Editing an antibody against the iron uptake protein FeoA

The starting design was an antibody Fv that sat across a helix of ferrous iron uptake protein FeoA, from Eubacteriales, and reached onto the loops and strand beside it.

Target sequence: MKTLKDVKPGQSAVVDKVLVTGTAKGRLMAMGVLKGATIGVVKVAPLGDPIEVQIKGYNLSFRKSEAEQIMVL

Starting design: VH: EVQLVQSGAEVKKPGSSVKVSCKASGGSSINDLFSWVRQAPGQGLEWMGAIFPSYDVANYAQKFQGRVTITADESTSTAYMELSSLRSEDTAVYYCARSINNPYTFDYWGQGTLVTVSS VL: NFMLTQPHSVSESPGKTVTISCTRSSGSITSSPVQWYQQRPGSAPTTVIYENNKRPSGVPDRFSGSIDSSSNSASLTISGLKTEDEADYYCQSFDRSTTAWIFGGGTKLTVL

The predicted pose of the binder on its target:
């Protein structure tokens, strides 16, 4: 199972689904983590956390624990 | 052309409930987000909650948790907001808003629905 | 939730430039994109800036948005001010900790 955590800086992945349910799922989706969205990994901090990404032209930071919940194709 | 058409104004008694509808036209997407935002007379905008209809996932502002229910019917492209246990402080214009390209931006707004709560 | 603080009112003469601030109380302004909405009396809001500095089609280029991370704020700038710009303006951002869309308190712009 591949997640956003496994995507290297300079690479992109397409969201397949969010692994959590309920309000936590809604939170990730509200941040732009929607099925079919392309997430580009811009950089990863030295300890692997946070992960800076770009979604639809804007930058976000995800915690490693959030990235582990985002399944990618 | 995207349009959001809301149901008409309502007058309600304290303790009752109101359900406002918002019908969207101009296409749909699996990732559409519908939000409800209210504005009391002379006051600012206040977000109440939102739903991703295709996923049936809703989130609510903490202030309204337990009193607001947001639902959607994909077949009619209609979102609904129901507010229960109405008080005079709930008198406001209720707007629906639609986010199409990303969830952060309210791209389109309905015309608003005035709900008046009075005894 | 964090708060977005705007001045209650601003005023300026036609043809001049006005800037409306939007200061975030906790967490970084850069953690989520900032939107700006214009609301004329009796009307629904309309978007004038999204994703910090982008304009929807039909919004004049005299509307611009910016972010200042050092003051933890966003700004809406309207140059070449016109009487039709007289409206309430709201900034808006997303609070990821509570999954909430947060509006600023609103700024009444008067064009004298």
């Amino acid at each position: 199972m591949k997640t956003l955590k496994d995507v290297k800086p300079g690479q992109s992945a397409v969201v397949d689904k969010v692994l959590v349910t309920g309000t936590a799922k809604g939170r990730l989706m509200a941040m732009g983590v929607l099925k079919g969205a392309t997430i580009g990994v811009v950089k990863v901090a030295p300890l692997g956390d946070p992960i800076e990404v770009q979604i639809k032209g804007y930058n976000l930071s995800f915690r490693k624990s959030e990235a582990e919940q985002i399944m990618v194709l | 052309e995207v349009q959001l058409v809301q149901s008409g104004a309502e007058v309600k008694k304290p303790g009752s409930s109101v359900k406002v509808s918002c019908k969207a036209s101009g296409g749909s997407s699996i990732n559409d987000l519908f939000s409800w935002v209210r504005q009391a007379p002379g006051q600012g905008l206040e977000w109440m909650g939102a739903i991703f209809p295709s996923y049936d996932v809703a989130n609510y502002a903490q202030k309204f948790q337990g009193r607001v229910t947001i639902t959607a019917d994909e077949s009619t492209s209609t979102a609904y907001m129901e507010l229960s246990s109405l008080r005079s402080e709930d008198t406001a214009v209720y707007y629906c808003a639609r986010s199409i390209n990303n969830p952060y931006t309210f791209d389109y707004w309905g015309q608003g629905t005035l709900v008046t709560v009075s005894s | 939730n964090f708060m977005l603080t705007q001045p209650h009112s601003v005023s300026e003469s036609p043809g001049k430039t006005v800037t409306i601030s939007c200061t975030r109380s906790s967490g970084s302004i850069t953690s989520s994109p900032v939107q700006w909405y214009q609301q004329r009396p009796g009307s629904a809001p309309t978007t004038v800036i999204y994703e910090n500095n982008k304009r929807p089609s039909g919004v004049p280029d005299r509307f611009s948005g910016s972010i200042d991370s050092s003051s933890n704020s966003a700004s809406l700038t309207i140059s070449g001010l016109k009487t039709e710009d007289e409206a309430d303006y709201y900034c808006q951002s997303f609070d990821r900790s509570t999954t909430a869309w947060i509006f600023g308190g609103g700024t009444k712009l008067t064009v004298l």

Antibody residues carry H: for the heavy chain or L: for the light chain, and residues without a prefix belong to the target. Numbering runs sequentially along each chain. The structures were predicted, and each outcome came from comparing computed interfaces, with nothing measured.

On the heavy side, H:F52, H:Y55 and H:V57 gathered around M29, while H:N31 and H:Y55 hydrogen bonded to the backbone of K35. In CDR-H3, H:P103 lay against A30 and G32, and H:Y104 against M31, Y58 and L60. The light chain covered Y58 with L:P33 and L:E51, and its CDR-L3 loop met the helix at R27, A30 and M31.

The first variant, L:R96Q, left predicted binding essentially unchanged. This CDR-L3 arginine had touched M31, hydrogen bonded to the S61 backbone and formed a salt bridge with E66. Glutamine kept the M31 contact and made a backbone hydrogen bond to R27. Elsewhere, H:Y104 gained a bond to the M31 backbone as H:Y55 lost its bond to K35. These exchanges may have balanced out, and the starting design remained the running best.

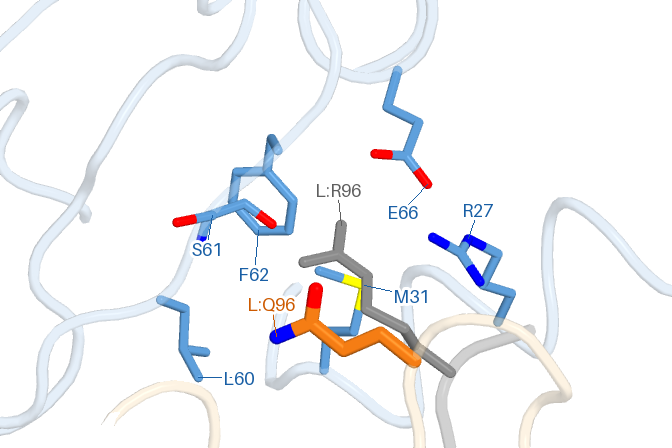
L:R96Q near R27, M31, S61 and E66, with the old side chain in gray, the new one in orange and target residues in blue. These views use one predicted model apiece and draw its polar contacts as dashes; a bond that most other predictions lack is treated as absent in the text.

With H:Y104N, predicted binding was improved. The tyrosine had spread over M31, Y58 and L60, whereas asparagine only grazed A30 and Y58, and the bond from H:Y55 to K35 disappeared too. The contacts do not explain the gain, although a bulky ring may have been an awkward fit between helix and strand. H:Y104N was carried forward.

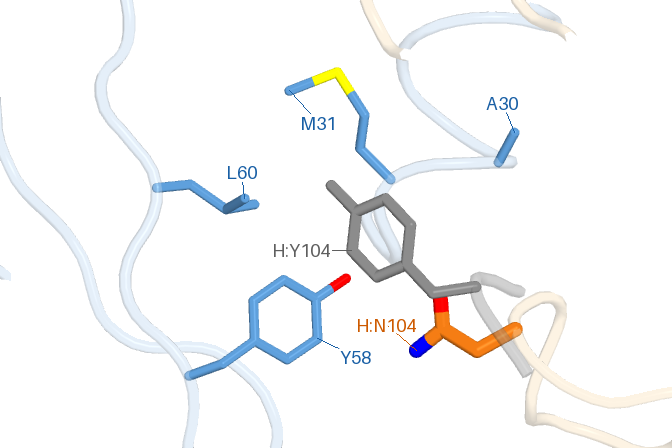
H:Y104N beside A30, M31, Y58 and L60.

L:T99E, in CDR-L3, brought a predicted loss and was dropped. Threonine had rested on R27, and glutamate kept that contact while also reaching T23. An acid beside an arginine looks attractive, but no salt bridge appeared, so the new charge may have given up contact with water for little return.

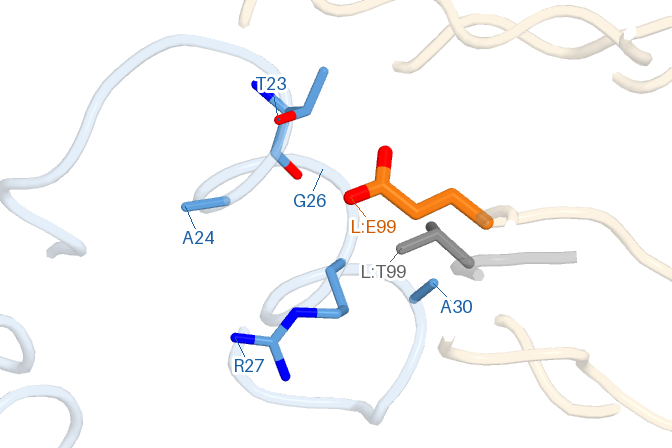
L:T99E with T23, G26 and R27.

The variant combining H:N102D and H:P103A was expected to be a weaker binder and was set aside. Aspartate skimmed K56 just as asparagine had. Proline touched A30 and L34 in the running best, but alanine reached only A30. L:E51 also gained a salt bridge with K56. Losing proline's ring could have loosened CDR-H3, though the effects of the two edits could not be separated.

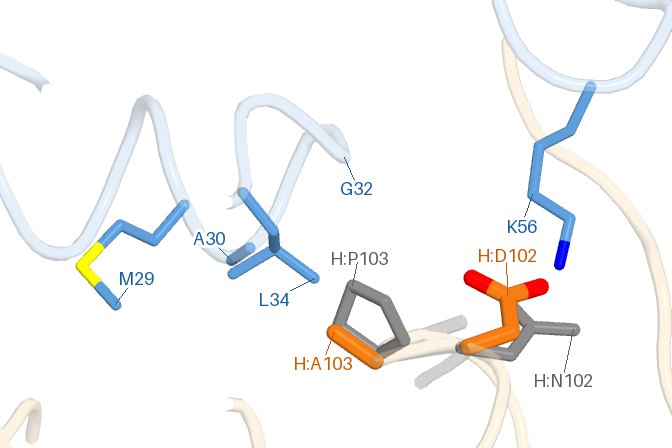
H:N102D and H:P103A near A30, L34 and K56.

L:F94Y reduced predicted binding, so phenylalanine stayed. Both rings lay against A30 and M31, leaving no obvious cause in the contacts. Possibly the added hydroxyl was poorly suited to this nonpolar patch beneath CDR-L3, where it made no hydrogen bond to the target.

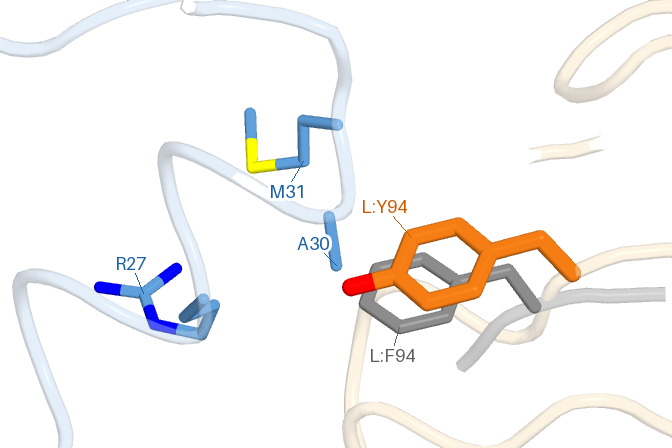
L:F94Y alongside R27, A30 and M31.

For H:N102I, the result was a predicted loss. Asparagine had only brushed K56, while isoleucine settled against L34. Its neighbor H:P103, however, left L34 and picked up M31. The branched side chain may have displaced a useful contact in making its own, and the edit was not kept.

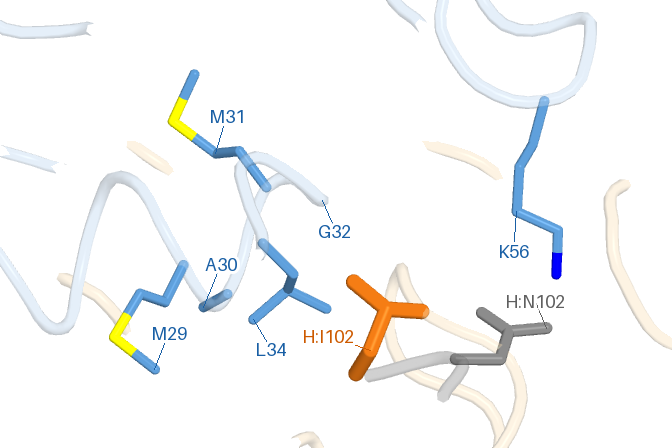
H:N102I with M31, G32, L34 and K56.

Together, H:N31S and H:N101I caused a large predicted loss and were discarded. Serine in CDR-H1 still touched L34 but lacked asparagine's hydrogen bond to the K35 backbone. In CDR-H3, a backbone hydrogen bond to K56 gave way to a glancing contact. H:F52 also came off L34 and H:N59 off G26, although H:N104 gained a bond to the A30 backbone. Losing polar anchors on the target's loops plausibly unsettled the heavy chain, but neither edit could be blamed alone.

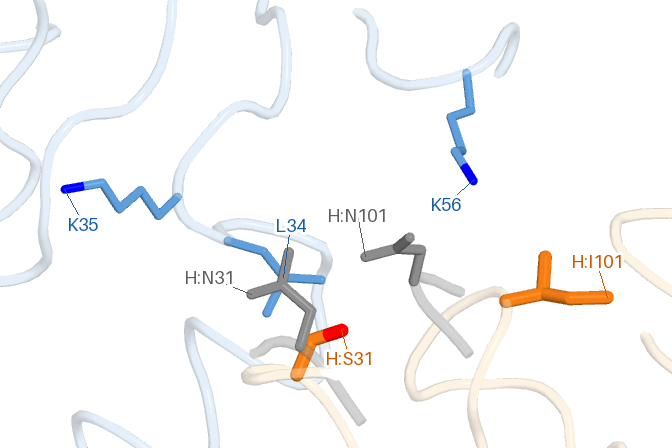
H:N31S and H:N101I near L34, K35 and K56.

The CDR-L1 variant with L:S32N and L:P33F was expected to be a stronger binder. Serine had made no lasting contact, whereas asparagine reached M31. Phenylalanine kept proline's contact with Y58 and extended to K56, and a broad ring is well suited to lying against a tyrosine and the carbon stem of a lysine. Across the interface, H:Y55 gained L34 and recovered its K35 bond, while H:V57 met M29. The benefit may therefore have involved the seating of both chains. Both edits joined H:Y104N in the running best.

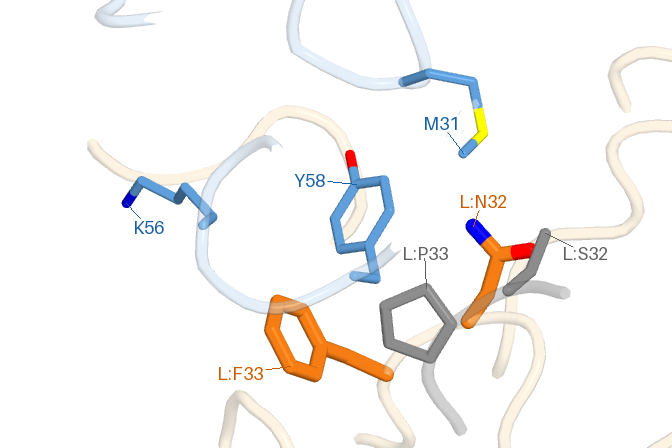
L:S32N and L:P33F with M31, K56 and Y58.

Predicted binding held about level with H:N101D, which was not adopted. By now the asparagine made only a faint contact with K56, and aspartate made a similarly faint one with L34. The position seemed peripheral enough in this design to tolerate a charge.

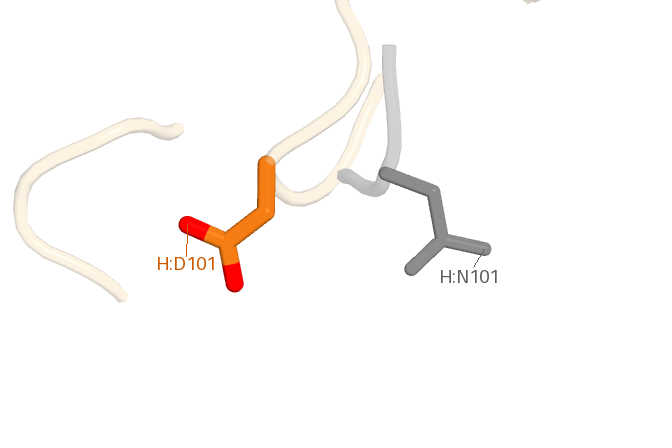
H:N101D, with the old binder laid onto the new pose and no target residue close enough to be drawn.

Pairing L:R96Q with L:T99V reduced predicted binding, and neither was kept. In the running best, L:R96 touched M31 and hydrogen bonded to the N59 backbone, and glutamine retained only the M31 contact. Valine sat on R27 as threonine had. Meanwhile, L:N32 left M31 and H:Y55 lost its K35 bond. L:R96Q had been neutral in the starting design, so the cost could have come from valine, from the arginine's changed role, or from both.

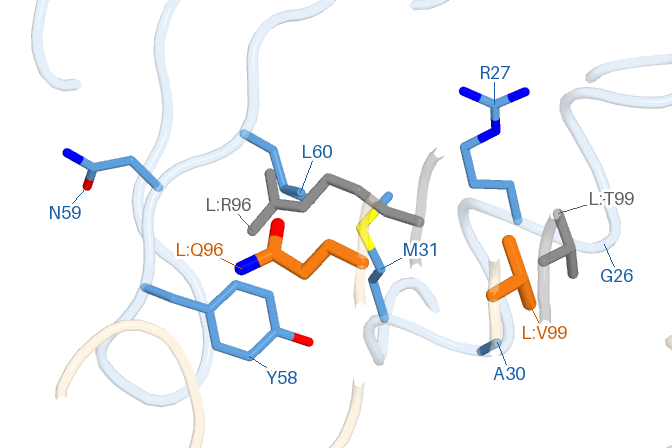
L:R96Q and L:T99V near R27, M31 and N59.

L:F33Y made little difference to predicted binding. Tyrosine preserved the packing against K56 and Y58 and added hydrogen bonds involving backbone atoms with both. Such bonds replace ones to water, which may be why they brought no clear advantage. The running best kept phenylalanine.

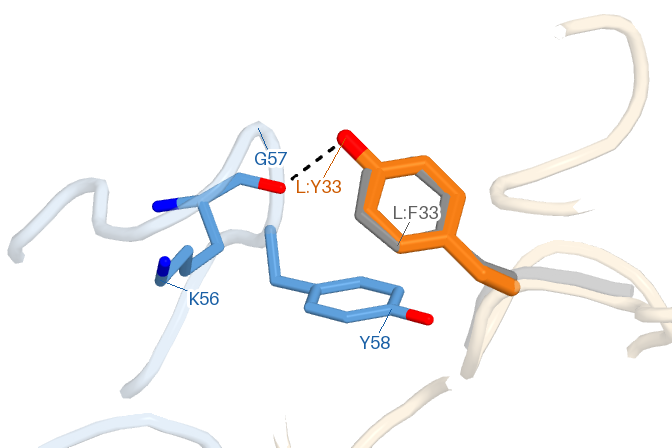
L:F33Y beside K56, G57 and Y58.

A predicted loss followed from L:E51D with L:R96T, and the running best stood. The shorter acid in CDR-L2 maintained the salt bridge to K56. Threonine still touched M31 but lacked arginine's bond to N59, and L:N32 again slipped off M31, while H:N104 gained a hydrogen bond to Y58. The contacts pointed toward the missing arginine, without ruling out a cost from the aspartate.

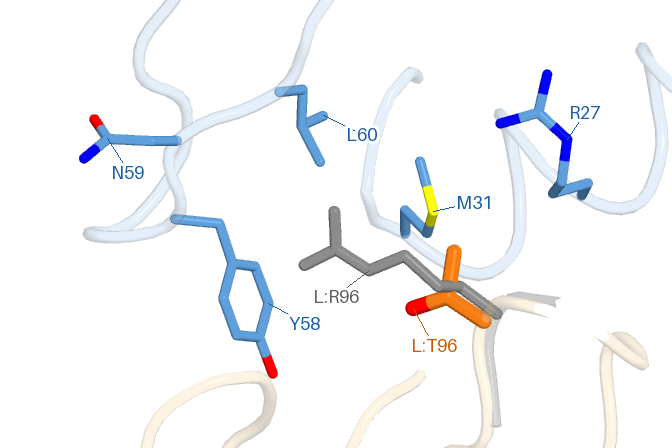
L:R96T with R27, M31, Y58 and N59.

With H:A58T and H:N104F, the design was expected to be a weaker binder, so both edits were left behind. Neither alanine nor threonine at the CDR-H2 position engaged the target steadily. H:N104 hydrogen bonded to the A30 backbone in the running best, and phenylalanine exchanged that bond for packing against M31 and Y58. H:Y55 lost its hold on L34 and K35, and L:N32 lost M31. This agreed with the earlier suggestion that a large ring fitted poorly here, though H:A58T may have contributed.

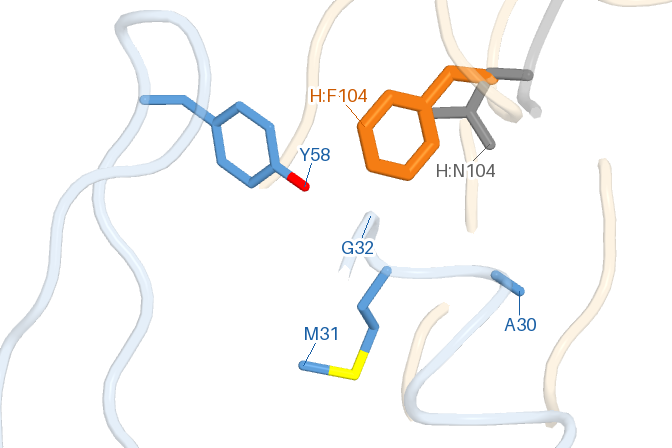
H:N104F near A30, M31, G32 and Y58.

H:F52Y combined with L:F33K sharply reduced predicted binding and was rejected. The CDR-H2 tyrosine kept M29 and L34 and added a hydrogen bond to the M29 backbone. Lysine stayed on Y58 but lost the ring's contact with K56. The salt bridge from L:E51 to K56 also vanished and H:P103 left L34, although H:N104 gained a bond to Y58. Repulsion between the new lysine and K56 was a plausible cause, but neither edit was tested alone.

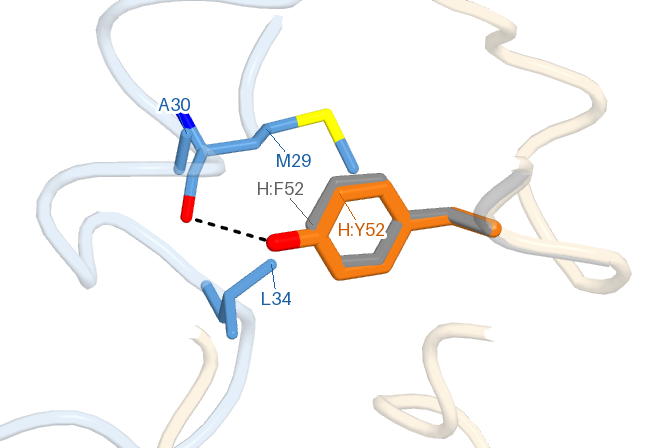
H:F52Y with M29, A30 and L34.

L:R96Y gave a predicted loss and was not retained. Tyrosine lay against R27, M31 and L60 and made a backbone hydrogen bond to R27, but gave up the bond to N59. Wider packing apparently did not replace what the long, flexible arginine offered in this design.

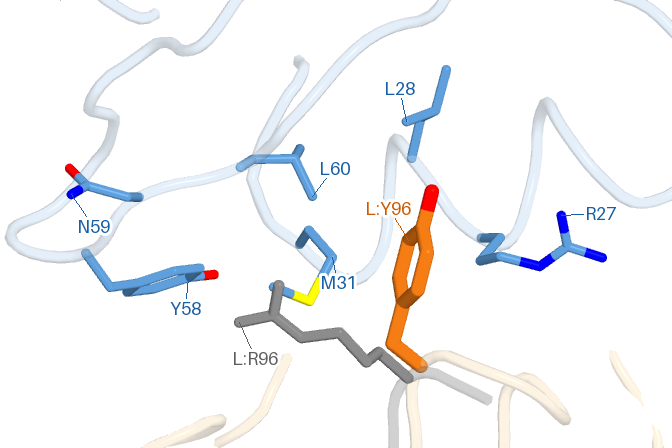
L:R96Y among R27, M31, N59 and L60.

The best design overall carried H:Y104N, L:S32N and L:P33F. It was expected to be a much stronger binder than the start, with moderate confidence in its predicted interface.

Final design: VH: EVQLVQSGAEVKKPGSSVKVSCKASGGSSINDLFSWVRQAPGQGLEWMGAIFPSYDVANYAQKFQGRVTITADESTSTAYMELSSLRSEDTAVYYCARSINNPNTFDYWGQGTLVTVSS VL: NFMLTQPHSVSESPGKTVTISCTRSSGSITSNFVQWYQQRPGSAPTTVIYENNKRPSGVPDRFSGSIDSSSNSASLTISGLKTEDEADYYCQSFDRSTTAWIFGGGTKLTVL

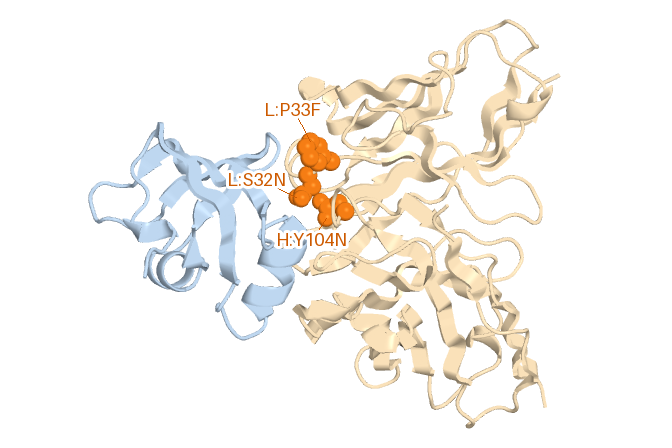
The whole final complex, with the target in pale blue, the binder in pale orange and the side chains from H:Y104N, L:S32N and L:P33F as orange spheres.

The predictions favored a binder that covered the target's nonpolar patch at M29, A30, M31 and L34 with rings and hydrophobic side chains: H:F52, H:Y55, H:V57, H:P103, L:F94 and L:W101. Around that core, they favored polar groups reaching the target's backbone, with H:N31 and H:Y55 at K35, a compact H:N104 at A30, and L:R96 at N59. The K56 and Y58 surface suited an aromatic ring, either L:F33 or L:Y33, with L:N32 alongside on M31 and the acid L:E51 paired with K56.

As single edits, the predictions disfavored tyrosine in place of L:F94 or L:R96, glutamate in place of L:T99, and isoleucine in place of H:N102. They also argued against a bulky aromatic instead of H:N104. Paired edits suggested, less certainly, avoiding a positive charge beside K56 or the removal of H:N31 or H:P103. Extra contact alone was a poor guide, since several variants touched more of the target at the edited position and were still predicted to bind more weakly.